User: What chemical problem does this site on a VapC family toxin, from a type II toxin-antitoxin system of an unclassified Rhizobium, pose for a nanobody?

The target sequence is MSVIIDTNVLVRAIVQDNAEEAERAMAVLAAHEVVIPNQTFCELIWVLGRVYKLSHGELIGVVSAWSDTEGVVVDTAAVAAGLAIMKRGGDFADGIVAFEGRRMGGSVLATFDRRAARILADEGNECILV

The starting nanobody is QVQLVESGGGSVQAGGSLRLSCAASGYISSDATFGWFRQAPGKEREGVAALKRRTGSTYYADSVKGRFTVSLDNAKNTVYLQMNSLKPEDTALYYCAASRRDPLHPFVRRNYDYWGQGTQVTVSA

A model of the two together, with the target as the first chain:
């Protein structure tokens, strides 16, 4: 049985603040083939960074470990695009938005964020500043 | 109470080698992970290498892979970090850490319960 994993299950397993919840979360992750959608990754990174104060390097490491784990199904190309943006100091979610938008037929990302646009452009994503 | 004491730091020219030691005292679970972290001035503490006690599995940051080796001497309760081909960017205060439980991600700092005071490594060009 393949199990789709939500953000909180991953948060409990990674942060391990509550031993009982961490054990239950890890048991689910160990017992099944696991599917992690792009939205779950985006939410996870936001929570770990903003709420639990993981560093940018720690966040890259967490996403990379999940995408490299046998028995874990991810959108490999999208995750790679998100990681590429992070490695330039950008936000994982911006890479996912650009990738998914292109997959749907979009060609240029409209954004208010000058810094995000620069980082995205450096990875080959055309942007327009609004 | 658990105490971790690092030693073996010092100054070395680029390309050189150093071996760090971390002597552990007190009870540490067989499920523990030992981690080496480092912190350069003005930067966040980052994971460098880790070793799971029960399995012997090792993990390395990409920046040190192939150059650094973590090992454990169970008889001496001592964790080592052999650092070869050192570069100026390896300059940092190096910390030994140990967990009570097997962490899911060995480089997430908050999962380590015990920390040493650190030993300085300086690599000159």
């Amino acid at each position: 049985m393949s199990v789709i994993i939500d953000t909180n299950v991953l948060v409990r397993a990674i942060v391990q603040d509550n031993a009982e919840e961490a054990e239950r979360a890890m048991a689910v992750l160990a017992a099944h083939e696991v599917v992690i959608p792009n939205q779950t990754f985006c939410e996870l990174i936001w929570v770990l960074g903003r709420v639990y104060k993981l560093s940018h390097g720690e966040l890259i490491g967490v996403v990379s470990a999940w995408s490299d784990t046998e028995g874990v199904v991810v959108d490999t190309a999208a995750v790679a695009a998100g990681l590429a943006i992070m490695k330039r100091g950008g936000d994982f979610a911006d890479g996912i938005v650009a990738f998914e938008g292109r997959r749907m037929g979009g060609s240029v990302l409209a954004t208010f964020d000058r810094r995000a646009a620069r980082i995205l452009a450096d990875e080959g994503n055309e942007c327009i500043l609004v | 109470q658990v105490q971790l004491v690092e030693s073996g730091g010092g100054s070395v020219q680029a390309g050189g080698s150093l071996r760090l030691s971390c002597a552990a005292s007190g009870y540490i679970s067989s499920d523990a992970t030992f981690g080496w972290f480092r912190q350069a001035p003005g930067k966040e503490r980052e994971g460098v290498a880790a070793l799971k006690r029960r399995t012997g599995s090792t993990y390395y940051a990409d920046s040190v892979k192939g150059r650094f080796t973590v090992s454990l001497d169970n008889a001496k309760n001592t964790v080592y970090l052999q650092m070869n081909s050192l570069k100026p960017e390896d300059t940092a205060l190096y910390y030994c850490a140990a967990s009570r439980r097997d962490p899911l991600h060995p480089f997430v700092r908050r999962n380590y319960d015990y920390w040493g005071q650190g030993t300085q490594v300086t690599v000159s060009a």

Advisor: The mostly helical site mixes hydrophobic side chains, including the target's I14, L54, V62 and W66, with polar ones such as Q16 and E58. A binder has to cover the former while leaving the latter with hydrogen-bond partners or water. This nanobody makes its contacts mainly through CDR3, where all the mutations lie, and both chains are numbered sequentially. The structures and outcomes here are all computed, with no measured affinities behind them.

User: What does the nanobody mutation V108->I do in the first trial?

Advisor: It gives a better predicted binder, which becomes the running best. Both side chains rest against the target's L54, and isoleucine's extra carbon may fill that space more fully while keeping valine's branching near the backbone. The nanobody's framework residue E44 loses its contact with target S55.

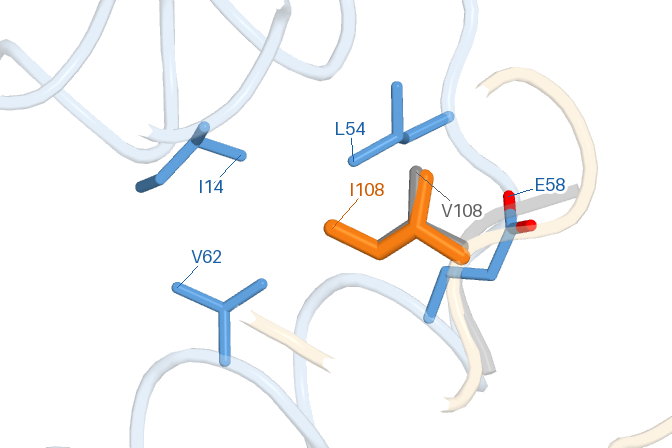
V108->I is shown near target I14, L54, E58 and V62, with the old side chain gray, the new one orange and the target's residues blue. The close-ups each come from a single predicted structure, whose polar contacts are dashed; only those that persist from model to model count as bonds in the text.

User: And H105->L?

Advisor: The modelled interface is about as good as before, so the running best stays. Histidine lies against the target's I14, V62 and W66 and hydrogen-bonds to W66. Leucine keeps I14 and V62 but loses W66, and its greater hydrophobicity may offset that loss.

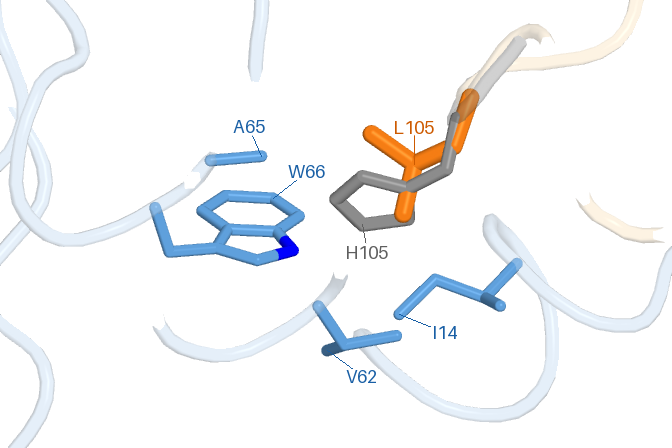
H105->L is shown with target I14, V62, A65 and W66.

User: What about R101->V?

Advisor: This is a poorer predicted binder and is set aside. Arginine reaches the target's A19, whereas valine only grazes target Q16. It is probably too short to cover that surface.

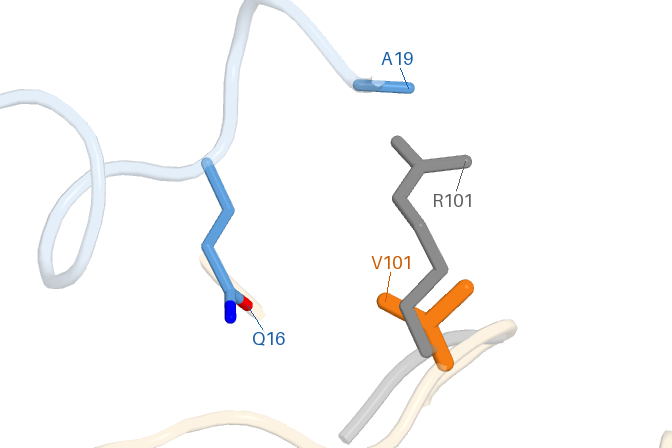
R101->V appears beside target Q16 and A19.

User: How does L104->K/R110->L fare?

Advisor: The modelled interface deteriorates sharply, and the nanobody cannot be placed reliably. In the running best, L104 nestles against the target's A13, I14 and W66, and R110 forms a salt bridge with target D17. Putting a charge on that hydrophobic patch or removing the salt bridge could each be costly, and this trial cannot separate them.

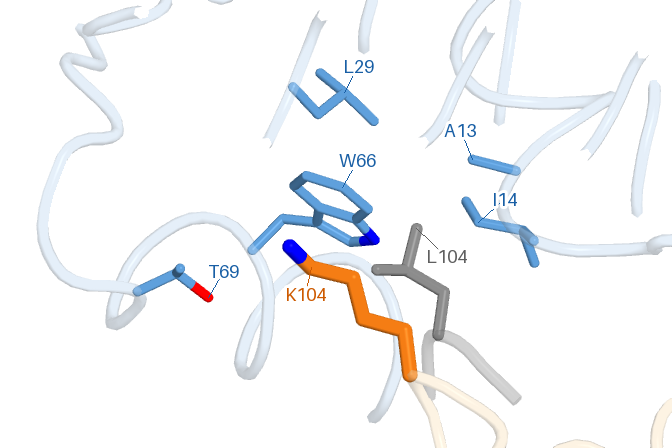
L104->K is shown with target A13, I14, L29, W66 and T69.

User: What happens with F107->R?

Advisor: Predicted binding is far poorer, with no dependable pose. Phenylalanine only brushes the target's E58, so its contacts don't explain the drop. The ring may instead support the shape of CDR3.

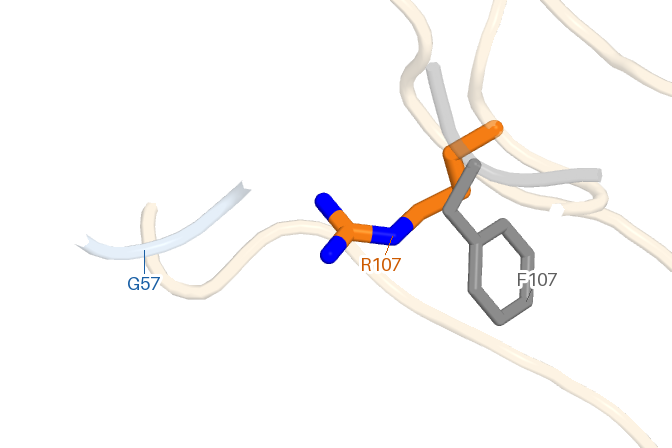
F107->R is shown near target G57.

User: And the pair L104->V/F107->L?

Advisor: It makes a much poorer predicted binder whose placement is uncertain. Both positions stay hydrophobic but shrink. Valine may fall short of the target's A13, I14 and W66, while leucine may not replace the ring at 107, and either could be responsible.

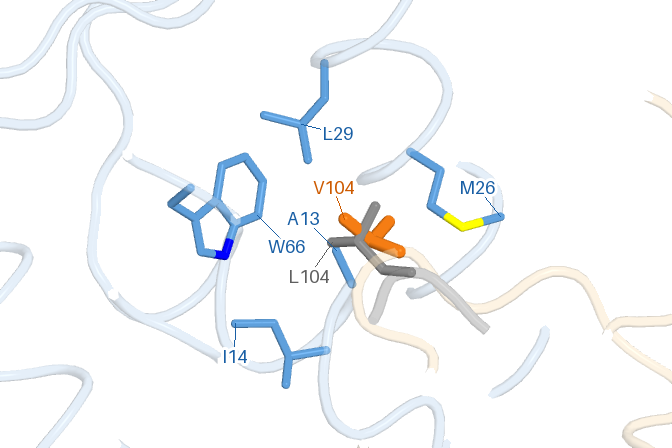
L104->V appears with target A13, I14, M26, L29 and W66.

User: What comes of F107->W/R110->S?

Advisor: The modelled interface deteriorates badly, leaving no trustworthy pose. Serine cannot reproduce arginine's salt bridge to target D17, and tryptophan adds bulk at a position that had little contact with the target. Their separate effects are unknown.

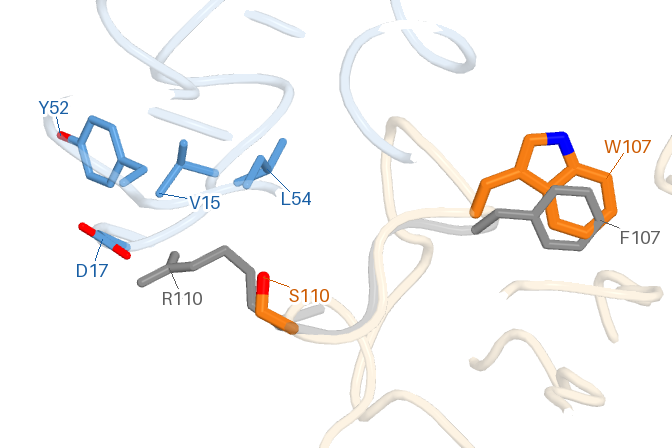
F107->W/R110->S is laid onto the earlier design's pose, with target V15, D17, Y52 and L54.

User: How about I108->M?

Advisor: The result is a far poorer predicted binder, without a reliable pose. Isoleucine sits against the target's L54, and methionine is also hydrophobic but is longer, unbranched and more flexible. Shape therefore seems to matter here as well as hydrophobicity.

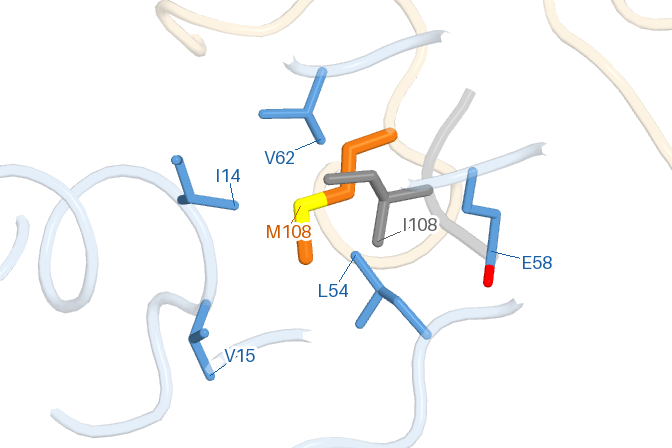
I108->M is shown among target I14, V15, L54, E58 and V62.

User: And I108->Y/R110->M?

Advisor: The modelled interface deteriorates severely, and no convincing placement emerges. Tyrosine may be too bulky for isoleucine's spot beside target L54. Methionine keeps much of arginine's length but lacks the charge to pair with target D17, so both mutations are suspects.

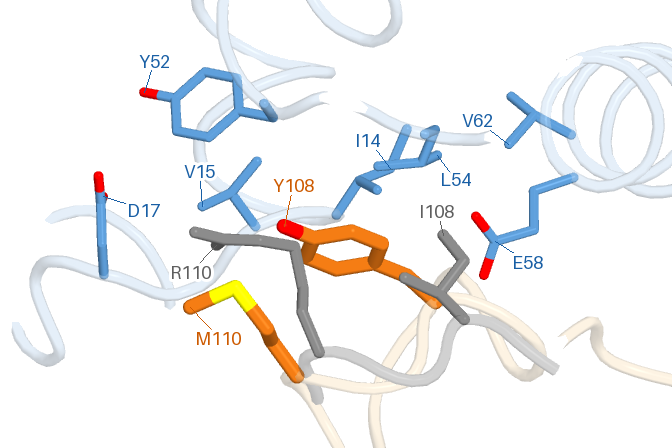
I108->Y/R110->M is shown with target I14, V15, D17, Y52, L54, E58 and V62.

User: What does R101->S/D102->S do?

Advisor: It yields a much poorer predicted binder with an unresolved pose. Serine at 101 probably cannot reach the target's A19 as arginine does. D102 hydrogen-bonds to target Q16 through its backbone, which serine could also do, though aspartate's side chain may help position the loop. Neither mutation can be singled out.

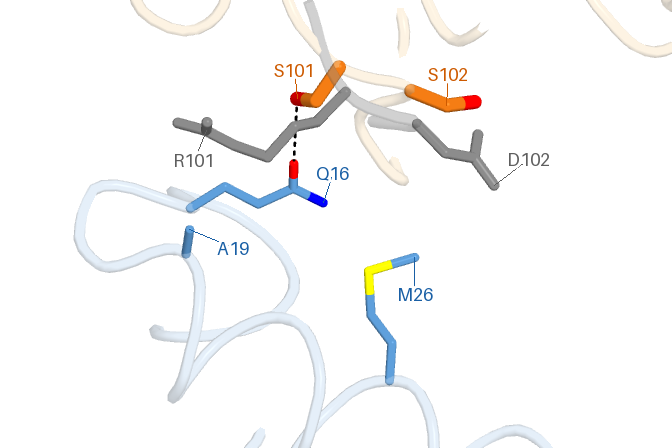
R101->S/D102->S appears near target Q16, A19 and M26.

User: How does R109->H turn out?

Advisor: Here the modelled interface deteriorates greatly, and the pose becomes unreliable. Arginine meets the target's E58 with both a backbone hydrogen bond and a salt bridge. Histidine is mostly neutral, and its rigid, polar ring may fit poorly there, but the trial does not tell charge from shape.

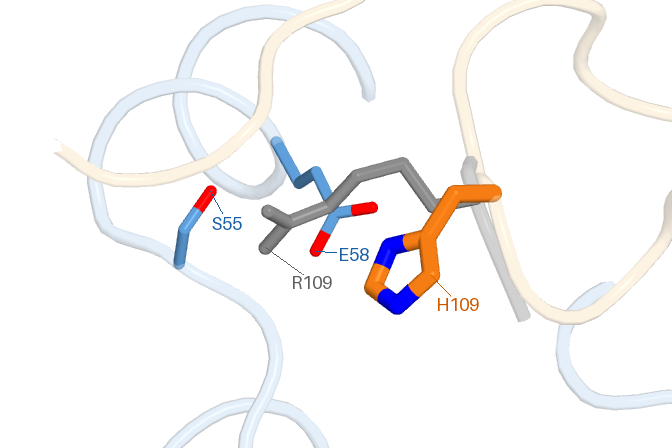
R109->H is shown beside target S55 and E58.

User: And D102->M/I108->L?

Advisor: This variant is a far poorer predicted binder and has no credible placement. Methionine might disturb the backbone that hydrogen-bonds to target Q16. Leucine moves isoleucine's branch point outward, which might spoil the fit against target L54. The two effects cannot be untangled.

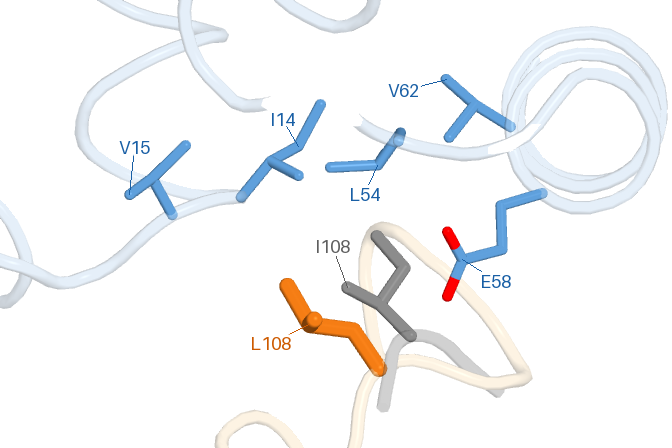
I108->L is shown with target I14, V15, L54, E58 and V62.

User: What about R110->K?

Advisor: The modelled interface deteriorates steeply, with no dependable pose. Lysine keeps the positive charge that pairs with target D17, so charge alone appears insufficient. Arginine's longer reach and flat guanidinium group, with its several hydrogen-bond donors, may be what suit this spot.

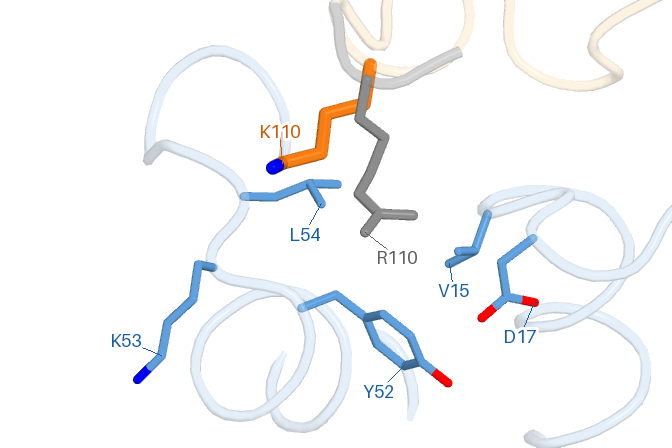
R110->K appears with target V15, D17, Y52, K53 and L54.

User: How does R101->M/H105->L compare?

Advisor: It is a better predicted binder, and both mutations enter the running best. Methionine keeps arginine's contact with the target's A19 and adds Q16. Leucine gives up the hydrogen bond to target W66 but this time lies against I14, V62 and W66. Since H105->L alone changes little, the gain probably comes from methionine's long, uncharged side chain or from the combination.

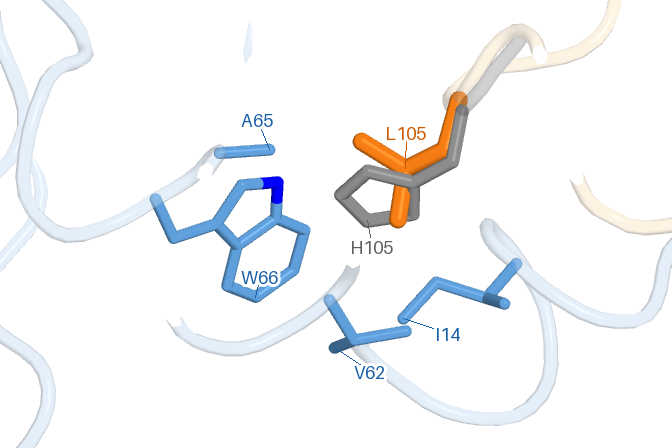
H105->L is shown against target I14, V62, A65 and W66.

User: What is the effect of P103->S?

Advisor: The modelled interface deteriorates, so proline stays. Proline only skims the target's Q16, whereas serine makes a backbone hydrogen bond to it. The nanobody's L104 and N111 also gain contacts with target M26 and Q16, respectively. These gains don't explain the outcome, but proline's rigidity may help hold the loop in shape.

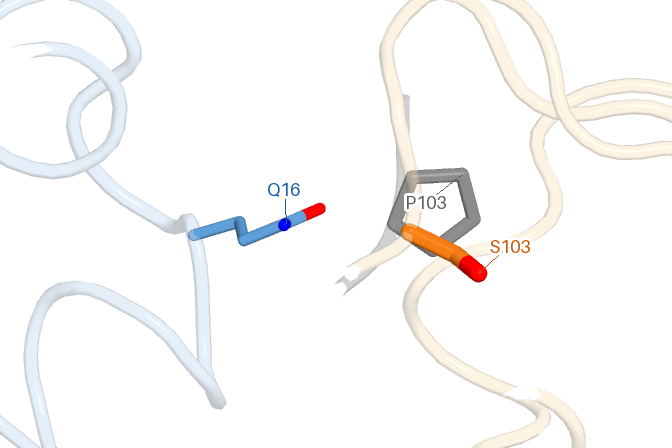
P103->S is shown next to target Q16.

User: And L105->I/R109->L?

Advisor: The pair makes a better predicted binder and becomes the running best. Isoleucine at 105 keeps the target's I14 and V62 but leaves W66. Leucine at 109 loses the salt bridge to target E58 while retaining the backbone hydrogen bond and close contact. The nanobody's I108 now touches E58 too, and its E44 loses a hydrogen bond to target S55.

Neither mutation can take the credit alone. The salt bridge is evidently dispensable in this setting, which suggests that histidine's trouble at 109 involves more than lost charge.

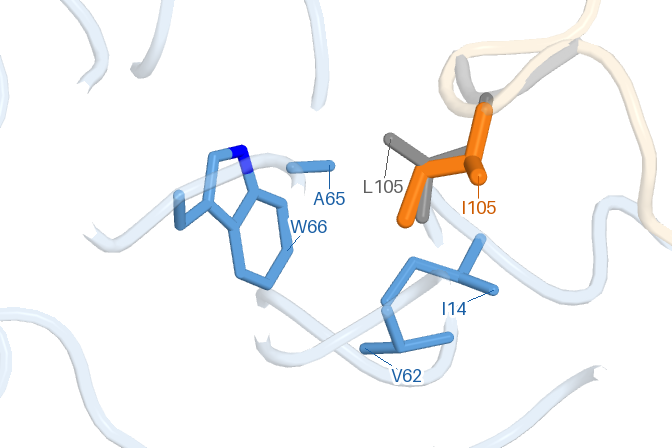
L105->I is shown with target I14, V62, A65 and W66.

User: Which design comes out best overall?

Advisor: The one carrying R101->M/H105->I/V108->I/R109->L is a far better predicted binder than the start, though confidence in its modelled interface is only moderate.

Its sequence is QVQLVESGGGSVQAGGSLRLSCAASGYISSDATFGWFRQAPGKEREGVAALKRRTGSTYYADSVKGRFTVSLDNAKNTVYLQMNSLKPEDTALYYCAASRMDPLIPFILRNYDYWGQGTQVTVSA

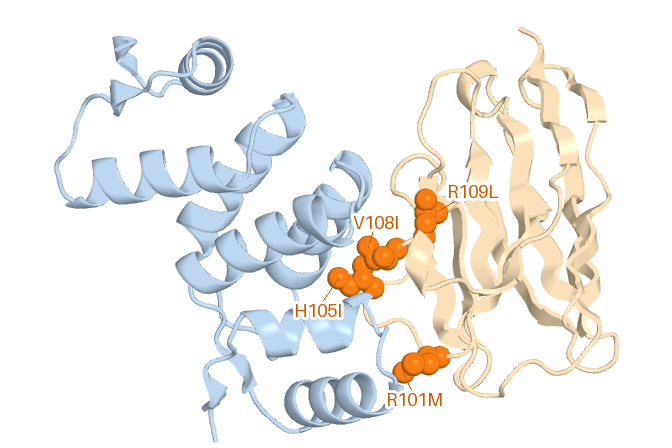
The whole final complex shows the target in pale blue and the nanobody in pale orange, with side chains that differ from the start as orange spheres.

User: What does this target want from a binder?

Advisor: The predictions favor a CDR3 lined with closely fitting aliphatic side chains. That means leucine at 104 against the target's A13 and W66, isoleucine at 105 against I14 and V62, and isoleucine at 108 against L54 and E58. Long, uncharged methionine suits 101, over target Q16 and A19, and leucine suits 109, beside E58.

The hydrogen bonds in the final model involve backbone atoms: the nanobody's D102 and L109 use their own to reach target Q16 and E58, and its N111 bonds to the backbone of target I14. The predictions also favor keeping P103 and F107, possibly for loop shape, and arginine at 110, which pairs with target D17 in an earlier model and rests on V15 in the final one.

They disfavor valine at 101, serine at 103, arginine at 107, methionine at 108, histidine at 109 and lysine at 110. Replacing D102 or L104 also looks risky, although those mutations appear only in pairs. Even a swap that preserves charge or hydrophobicity can lose the predicted fit if its shape differs.